Editing a nanobody against a plasmid stabilization protein

The target is a plasmid stabilization protein from Alphaproteobacteria: MIVAFSPRSARDLEALADYIARDNPQRALSFIAELRDACMGLAEFPDRFPLSRVGREGTRQRIFGQYAIIYRVEGQTVRILQVIHAARLA

The starting binder is a nanobody, numbered sequentially rather than by an antibody scheme: QVQLVESGGGLVQAGGSLRLSCAASGRTISYIIAGWFRQAPGKEREFVAAILNRSGRTYYADSVKGRFTISRDNAKNTVYLQMNSLKPEDTAVYYCAAVAFYYDSSGDEKLDAYWGQGTQVTVSS

Backbone model:
Amino acid sequence: MIVAFSPRSARDLEALADYIARDNPQRALSFIAELRDACMGLAEFPDRFPLSRVGREGTRQRIFGQYAIIYRVEGQTVRILQVIHAARLA
Amino acid sequence: QVQLVESGGGLVQAGGSLRLSCAASGRTISYIIAGWFRQAPGKEREFVAAILNRSGRTYYADSVKGRFTISRDNAKNTVYLQMNSLKPEDTAVYYCAAVAFYYDSSGDEKLDAYWGQGTQVTVSS
């Protein structure tokens, strides 16, 4: 399976990088790389994480640190739809 | 395969200037954030400057504010570090780093992190 990023998720990642960089620019680079690895890991057993209440029916969520990766499996593609603060799932 | 390549390093007298360049080789990339780091002998790697591609917002370590300027040329997919008023304490290997999207031949957007090999800057008294 392959992992692809939606335009919304790309904007989310840039906003997240900007937010972190205001306090710790080095951490912004490292955290986005770690988050990318977590996203790419969804190519293996993508159904192992729970269904999400965020987004359309059939979306799933993976918690990574303080953030949630919102994604959906579409054929042979895992599509990253959003990256949001995990508190917004409550 | 994408690789970041630094250039522009060298030996310079204190008070002088150098401009470092960081270019991607291989596929076209679209970075989210790019930056410069440096490592002096016997010291840990430290942050120097960063730029957000979309907003153009820049960040600097306190030790270089007012002397160094990070900038970009998106048409050339290149990031620069203009270093003015150089001091011996600026002597280090300078590394470029970025987190960036690239597009494969299928049109899928991929995200990865890249580091360059480093370029030596030596500032003599």

All structures and outcomes here are computed predictions, not measurements, and real binding may differ.

Is binding lost with the binder edits L to I at position 52 and D to E at position 108? No, it is predicted to be preserved. In CDR2, I52 rests against the target's A17 and D18 just as leucine does. In CDR3, the longer E108 makes fuller contact with the target's I2 and A4 and forms a salt bridge to its R79. The added contacts bring no net benefit, so the starting design remains the parent sequence, the one on which the next step builds.

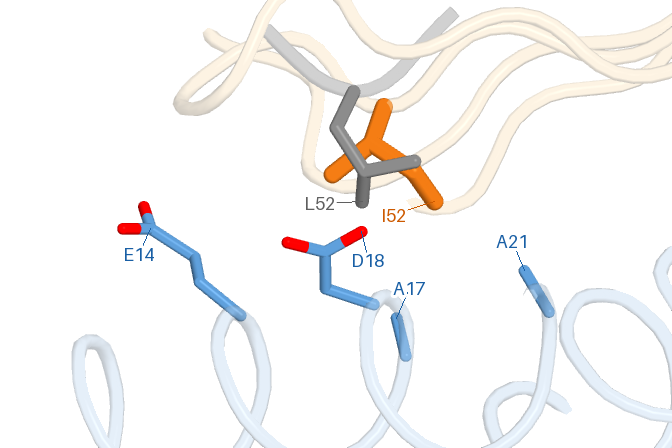
L to I at position 52, with the old side chain gray, the new one orange and target residues E14, A17, D18 and A21 blue. The close-ups each come from a single predicted structure, whose polar contacts are dashed; the text counts only contacts that most of the models share.

What would you expect from E to L at position 109 together with K to E at position 110? Expect much stronger predicted binding. E109 only grazes the target strand from V3 to F5, whereas L109 lies against the target's F5 and forms a backbone-to-backbone hydrogen bond with it. Position 110 makes little contact before or after. The binder's L52 also gains the target's A21, and its F101 gains the target's L13. A nonpolar side chain plausibly suits the aromatic F5 better than a carboxylate does, though this step does not separate the edits. Both enter the parent sequence.

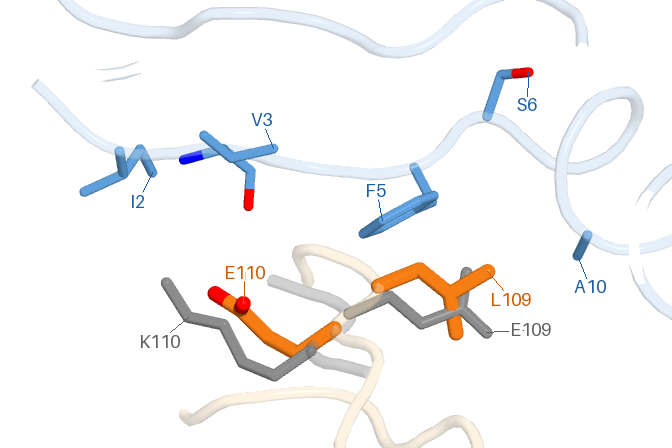
E to L at position 109 and K to E at position 110, with target residues I2, V3, F5, S6 and A10.

If we change A to V at position 113, does the binder hold the target any differently? Yes, its modelled hold weakens. This CDR3 alanine scarcely reaches A33 on a target helix, and the larger valine makes full contact with it. That extra contact does not explain the loss, and the parent sequence is unchanged.

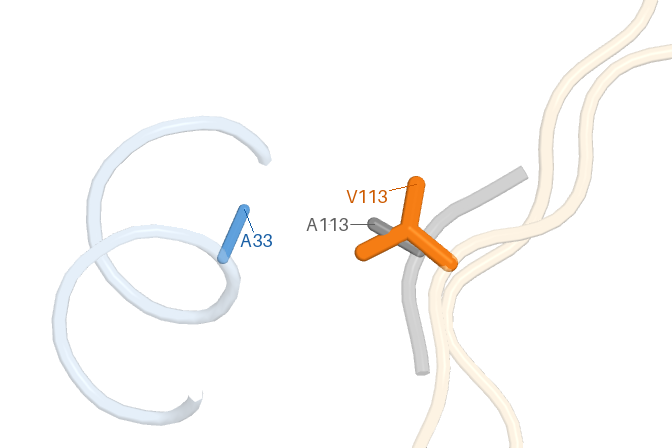
A to V at position 113, beside target residue A33.

Does R to K at position 57, with L to R at position 111, improve binding? No, predicted binding is worse. L111 in CDR3 nestles against the target's F5 and R36 and hydrogen-bonds to R36 through its backbone. R111 only brushes the target's R36 and D37, and the binder shifts its pose. In CDR2, K57 gains a salt bridge to the target's D18 but stays near the like-charged R22. Trading a nonpolar contact for a positive charge beside R36 is a likely cost, and neither edit is kept.

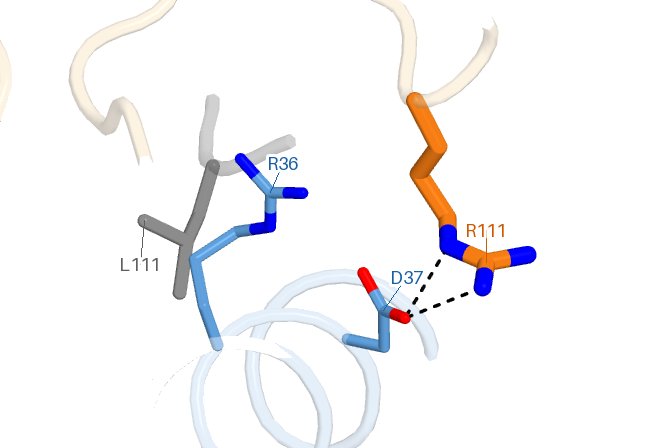
L to R at position 111, with the old binder laid onto the new pose and target residues R36 and D37 drawn.

So if I introduce L to V at position 52 and D to E at position 108, does binding go down? No, it holds steady in the prediction. The shorter V52 keeps the target's D18 but lets go of A17 and A21, while E108 again pairs with the target's R79. The effects may each be small or may cancel. The parent sequence stays as it is.

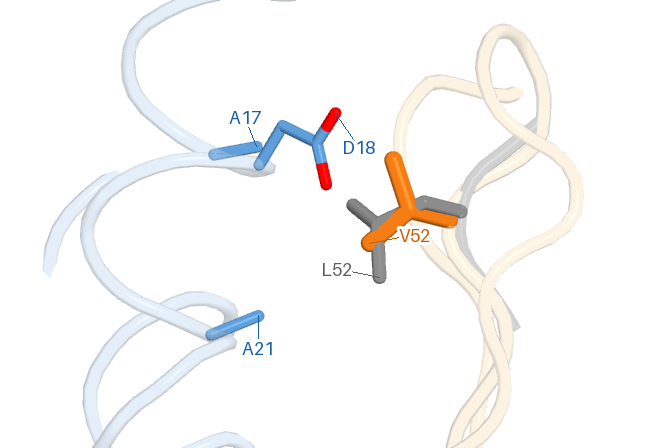
L to V at position 52, near target residues A17, D18 and A21.

Say we engineer G to S at position 107: gain, loss or no real change? A predicted loss, so glycine stays. Neither residue makes a lasting contact with the target, and contacts therefore offer no explanation. Glycine allows backbone angles that other residues find costly, which may matter to the shape of CDR3.

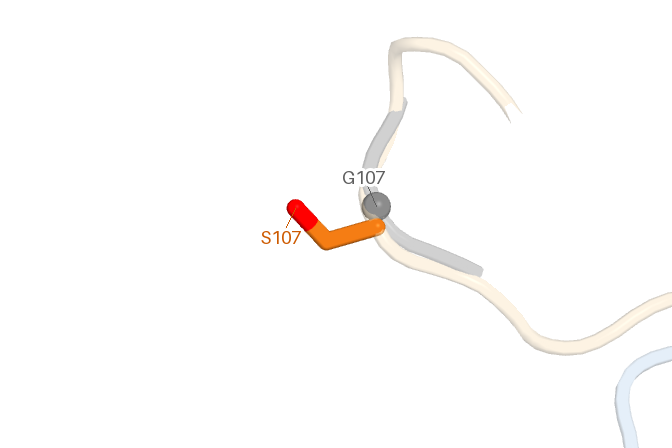
G to S at position 107, with no target residue close enough to draw.

Is binding lost with A to Y at position 50? Yes, computed binding declines. A50 in CDR2 sits just within reach of the target's P25. Tyrosine contacts the target's P25 and A28 and hydrogen-bonds to the P25 backbone, but the binder's F37 loses the target's Q26, and its L52 loses the target's A21. The large ring may make its contacts at the expense of its neighbours, and the edit is dropped.

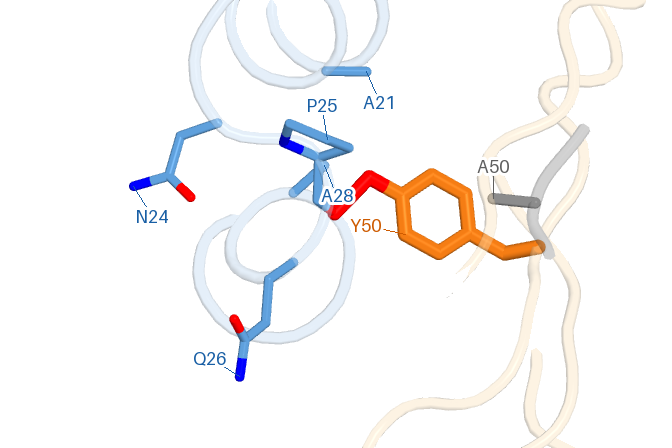
A to Y at position 50, among target residues A21, N24, P25, Q26 and A28.

What would you expect if L to E at position 52 were applied to the binder? Expect weaker binding in the model. Leucine spans the target's A17, D18 and A21, whereas glutamate keeps only D18 and brings a negative charge close to it. The binder's S55 also loses its hydrogen bond to D18. Repulsion and reduced nonpolar contact probably both contribute, and leucine is retained.

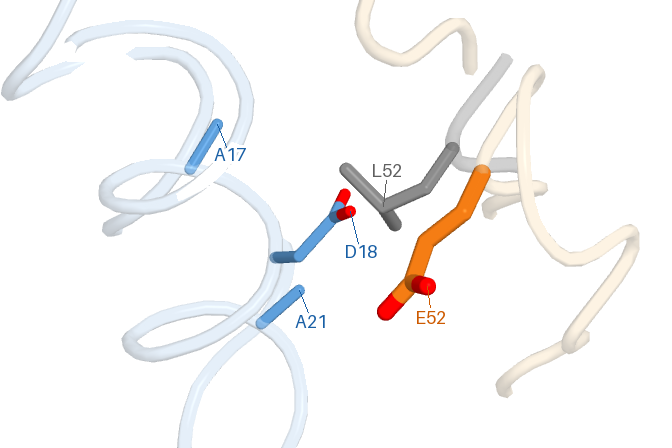
L to E at position 52, facing target residues A17, D18 and A21.

If we make the edits L to R at position 52 and L to R at position 109, does the binder's hold change? Yes, it is predicted to be far weaker. R52 forms a salt bridge with the target's D18 but gives up A17 and A21, and the binder's S55 loses its bond to D18. R109 keeps the backbone hydrogen bond with the target's F5, but now leans on A10 instead of F5. A new charge pair seems a poor trade for the contacts of two leucines, and both edits are discarded.

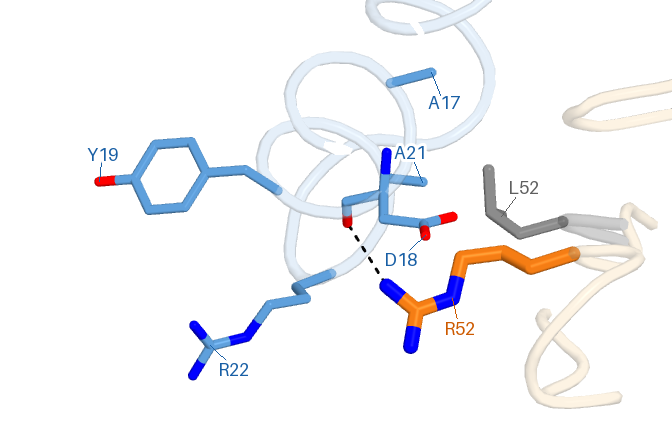
L to R at position 52, with target residues A17, D18, Y19, A21 and R22.

Does F to L at position 101, with D to R at position 108, improve binding? No, it makes modelled binding worse. F101 in CDR3 bridges the target's F5, A10 and L13, while leucine reaches only A10. R108 keeps the target's A4 and adds I2. Losing the broad aromatic ring is a plausible cause, although the charge reversal at 108 could also matter. Neither edit goes forward.

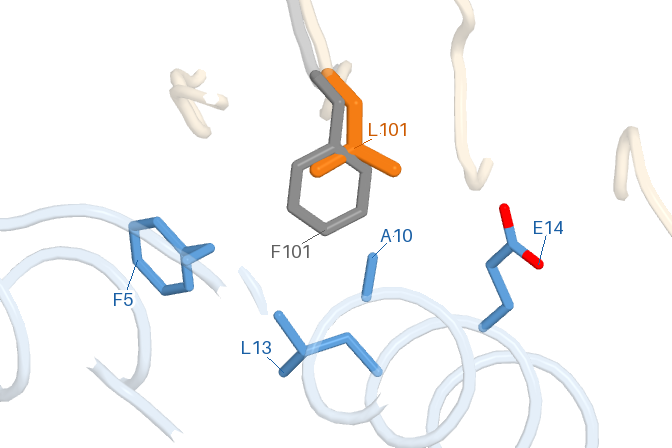
F to L at position 101, with target residues F5, A10, L13 and E14.

If I introduce G to P at position 35 and D to E at position 112, does binding go down? No, it is expected to stay about the same. P35, at the end of CDR1, meets the target's L29 more fully than glycine does, while the binder's V99 loses that contact. In CDR3, E112 preserves the salt bridge to the target's R36, suggesting that either acid can serve. The parent sequence carries on unedited.

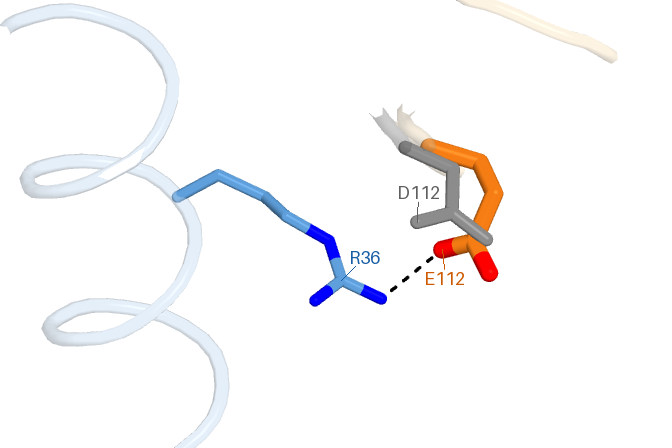
D to E at position 112, beside target residue R36.

Say we engineer I to Y at position 32 and F to T at position 101: gain, loss or no real change? A large predicted loss. In the parent sequence, I32 in CDR1 covers the target's L13 and E14, and F101 covers its F5, A10 and L13. The edited binder cannot be placed reliably on the target, so its contacts are unknown. Enlarging one side chain and shrinking the other may spoil their shared fit around L13. Both edits are rejected.

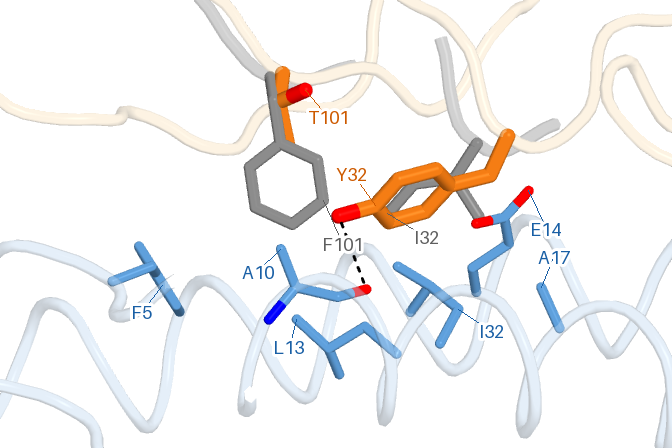
I to Y at position 32 and F to T at position 101, with target residues F5, A10, L13, E14, A17 and I32.

Is binding lost with D to N at position 108? No, predicted binding improves. Both residues lie against the target's A4, so the contacts do not account for the difference. Asparagine removes the charge while keeping nearly the same size, which may suit this nonpolar stretch of strand. N108 joins the parent sequence.

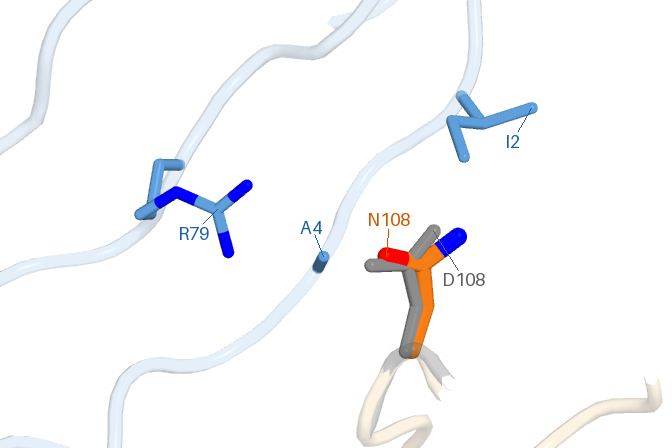
D to N at position 108, near target residues I2, A4 and R79.

What would you expect from Y to T at position 59 combined with D to N at position 112? Expect much weaker computed binding. Y59 in CDR2 stretches across the target's A21, R22 and P25, and threonine retains only P25. N112 offers the target's R36 a hydrogen bond in place of a salt bridge. The binder's F37 and V99 also lose the target's Q26 and L29, respectively. The smaller surface, the missing charge or both could be responsible, and neither edit is kept.

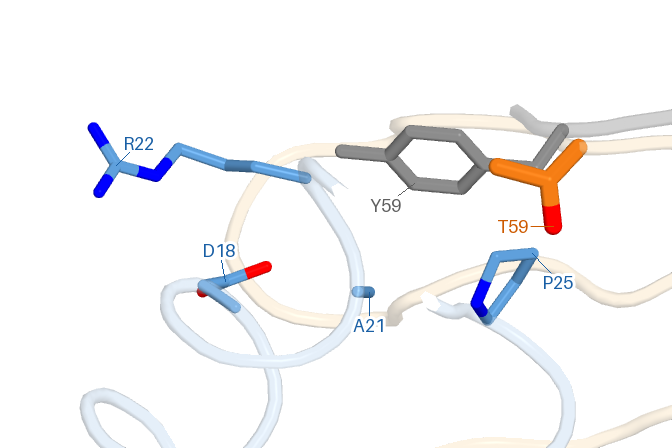
Y to T at position 59, with target residues D18, A21, R22 and P25.

If we change L to W at position 111 and D to E at position 112, does the binder hold on any differently? Yes, its predicted hold is far weaker. W111 keeps leucine's contacts with the target's F5 and R36 and adds the target's L13, I32 and L35, while E112 retains the salt bridge to R36. However, the binder's I33, L52 and V99 lose the target's A28, A21 and A33, respectively. Since E112 is tolerated in an earlier pairing, the bulky tryptophan is the likelier cause, perhaps by disturbing the surrounding fit. The pair is set aside.

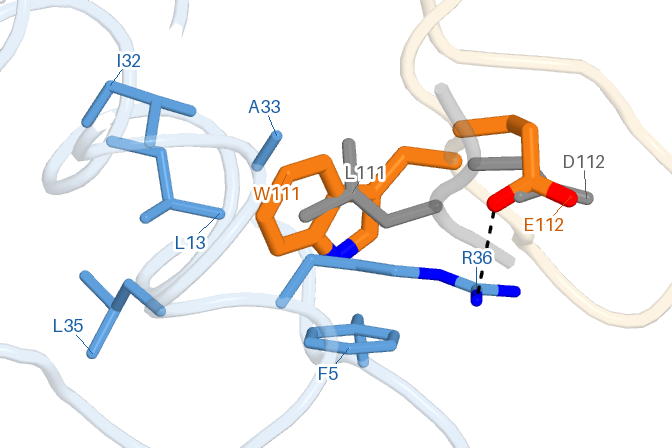
L to W at position 111 and D to E at position 112, with target residues F5, L13, I32, A33, L35 and R36.

Does R to A at position 54, with S to D at position 105, improve binding? No, the prediction is roughly neutral. R54 in CDR2 touches the target's E14 and A15, and alanine still reaches E14. Position 105 in CDR3 has no consistent contact either way, and the binder's R57 gains a salt bridge to the target's D18. The long side chain at 54 appears dispensable, but the parent sequence stands.

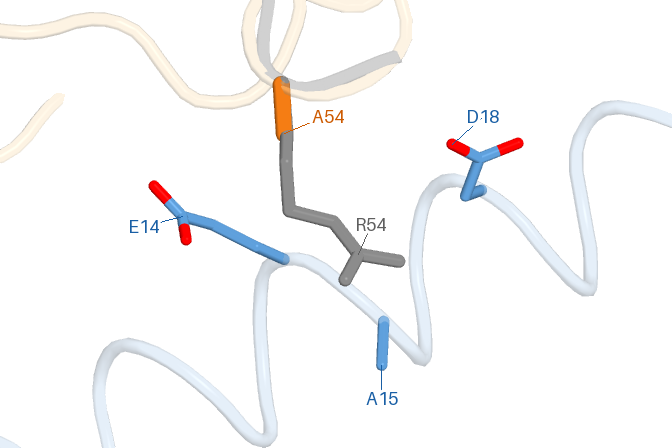
R to A at position 54, near target residues E14, A15 and D18.

So if I introduce L to Q at position 52, does binding go down? Yes, it drops sharply in the model. Glutamine stays against the target's D18 and hydrogen-bonds to its E14 backbone, but abandons A17 and A21. The binder's S55 loses its bond to D18, and new salt bridges from its R54 and R57 do not make up the difference. Since even an uncharged polar residue fares badly, this position probably needs nonpolar contact. Leucine stays.

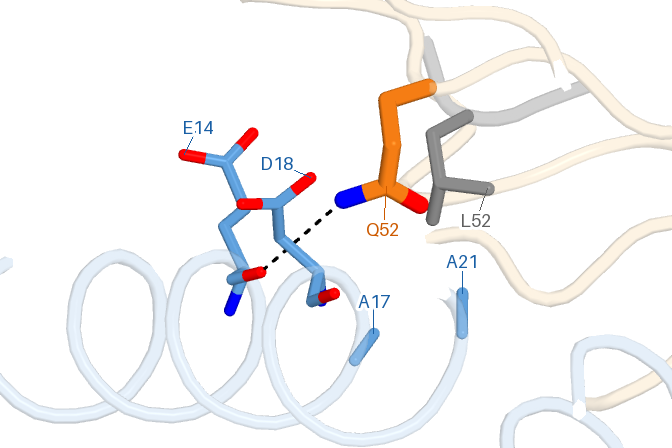
L to Q at position 52, with target residues E14, A17, D18 and A21.

Say we engineer D to S at position 104 and A to V at position 113: gain, loss or no real change? A predicted gain, and both edits are kept. Position 104 in CDR3 has no stable target contact before or after. V113 closes in on the target's A33, which the binder's V99 releases. Valine alone is unfavorable in an earlier parent sequence, so the benefit may come from S104, or from valine behaving differently alongside S104 or N108. The contacts do not settle which.

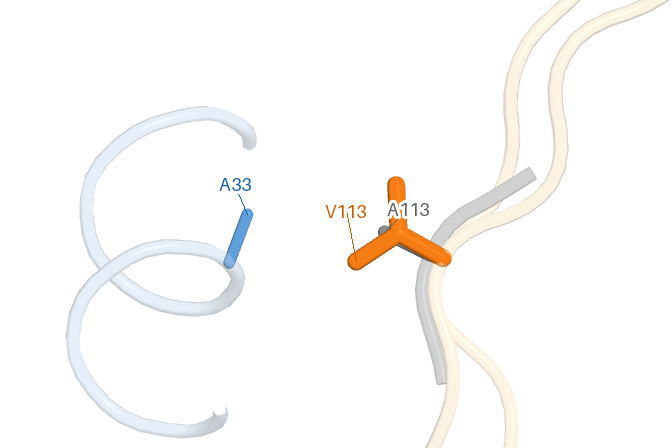
A to V at position 113, next to target residue A33.

The best design carries S104, N108, L109, E110 and V113, has a confidently modelled interface and is predicted to bind far better than the start: QVQLVESGGGLVQAGGSLRLSCAASGRTISYIIAGWFRQAPGKEREFVAAILNRSGRTYYADSVKGRFTISRDNAKNTVYLQMNSLKPEDTAVYYCAAVAFYYSSSGNLELDVYWGQGTQVTVSS

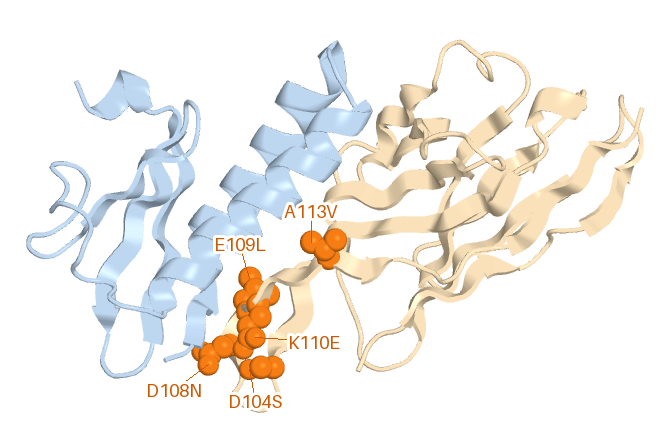
The final complex, with the target pale blue, the binder pale orange and side chains that differ from the start as orange spheres.

For this target, the predictions favor closely fitting nonpolar side chains over its helices and the adjoining strand. The binder's F101, L109 and L111 gather around the target's F5, with a backbone hydrogen bond from 109, while the binder's I32 helps cover the target's L13. Position 52 does best with an aliphatic residue against the target's A17 and D18. The results also support a broad aromatic residue at 59, an acid at 112 for the target's R36, asparagine at 108 and glycine at 107. The binder's I33, F37, F47 and V99 cover the target surface around P25 to L29, though no step edits them.

The predictions argue against polar or charged residues at 52 and tyrosine at 50. With less certainty, because the edits come in pairs, they also disfavor shrinking 59 or 101, arginine at 109 or 111, and tryptophan at 111. An added salt bridge or a larger contact patch does not by itself improve predicted binding, especially when existing nonpolar contacts are lost in exchange.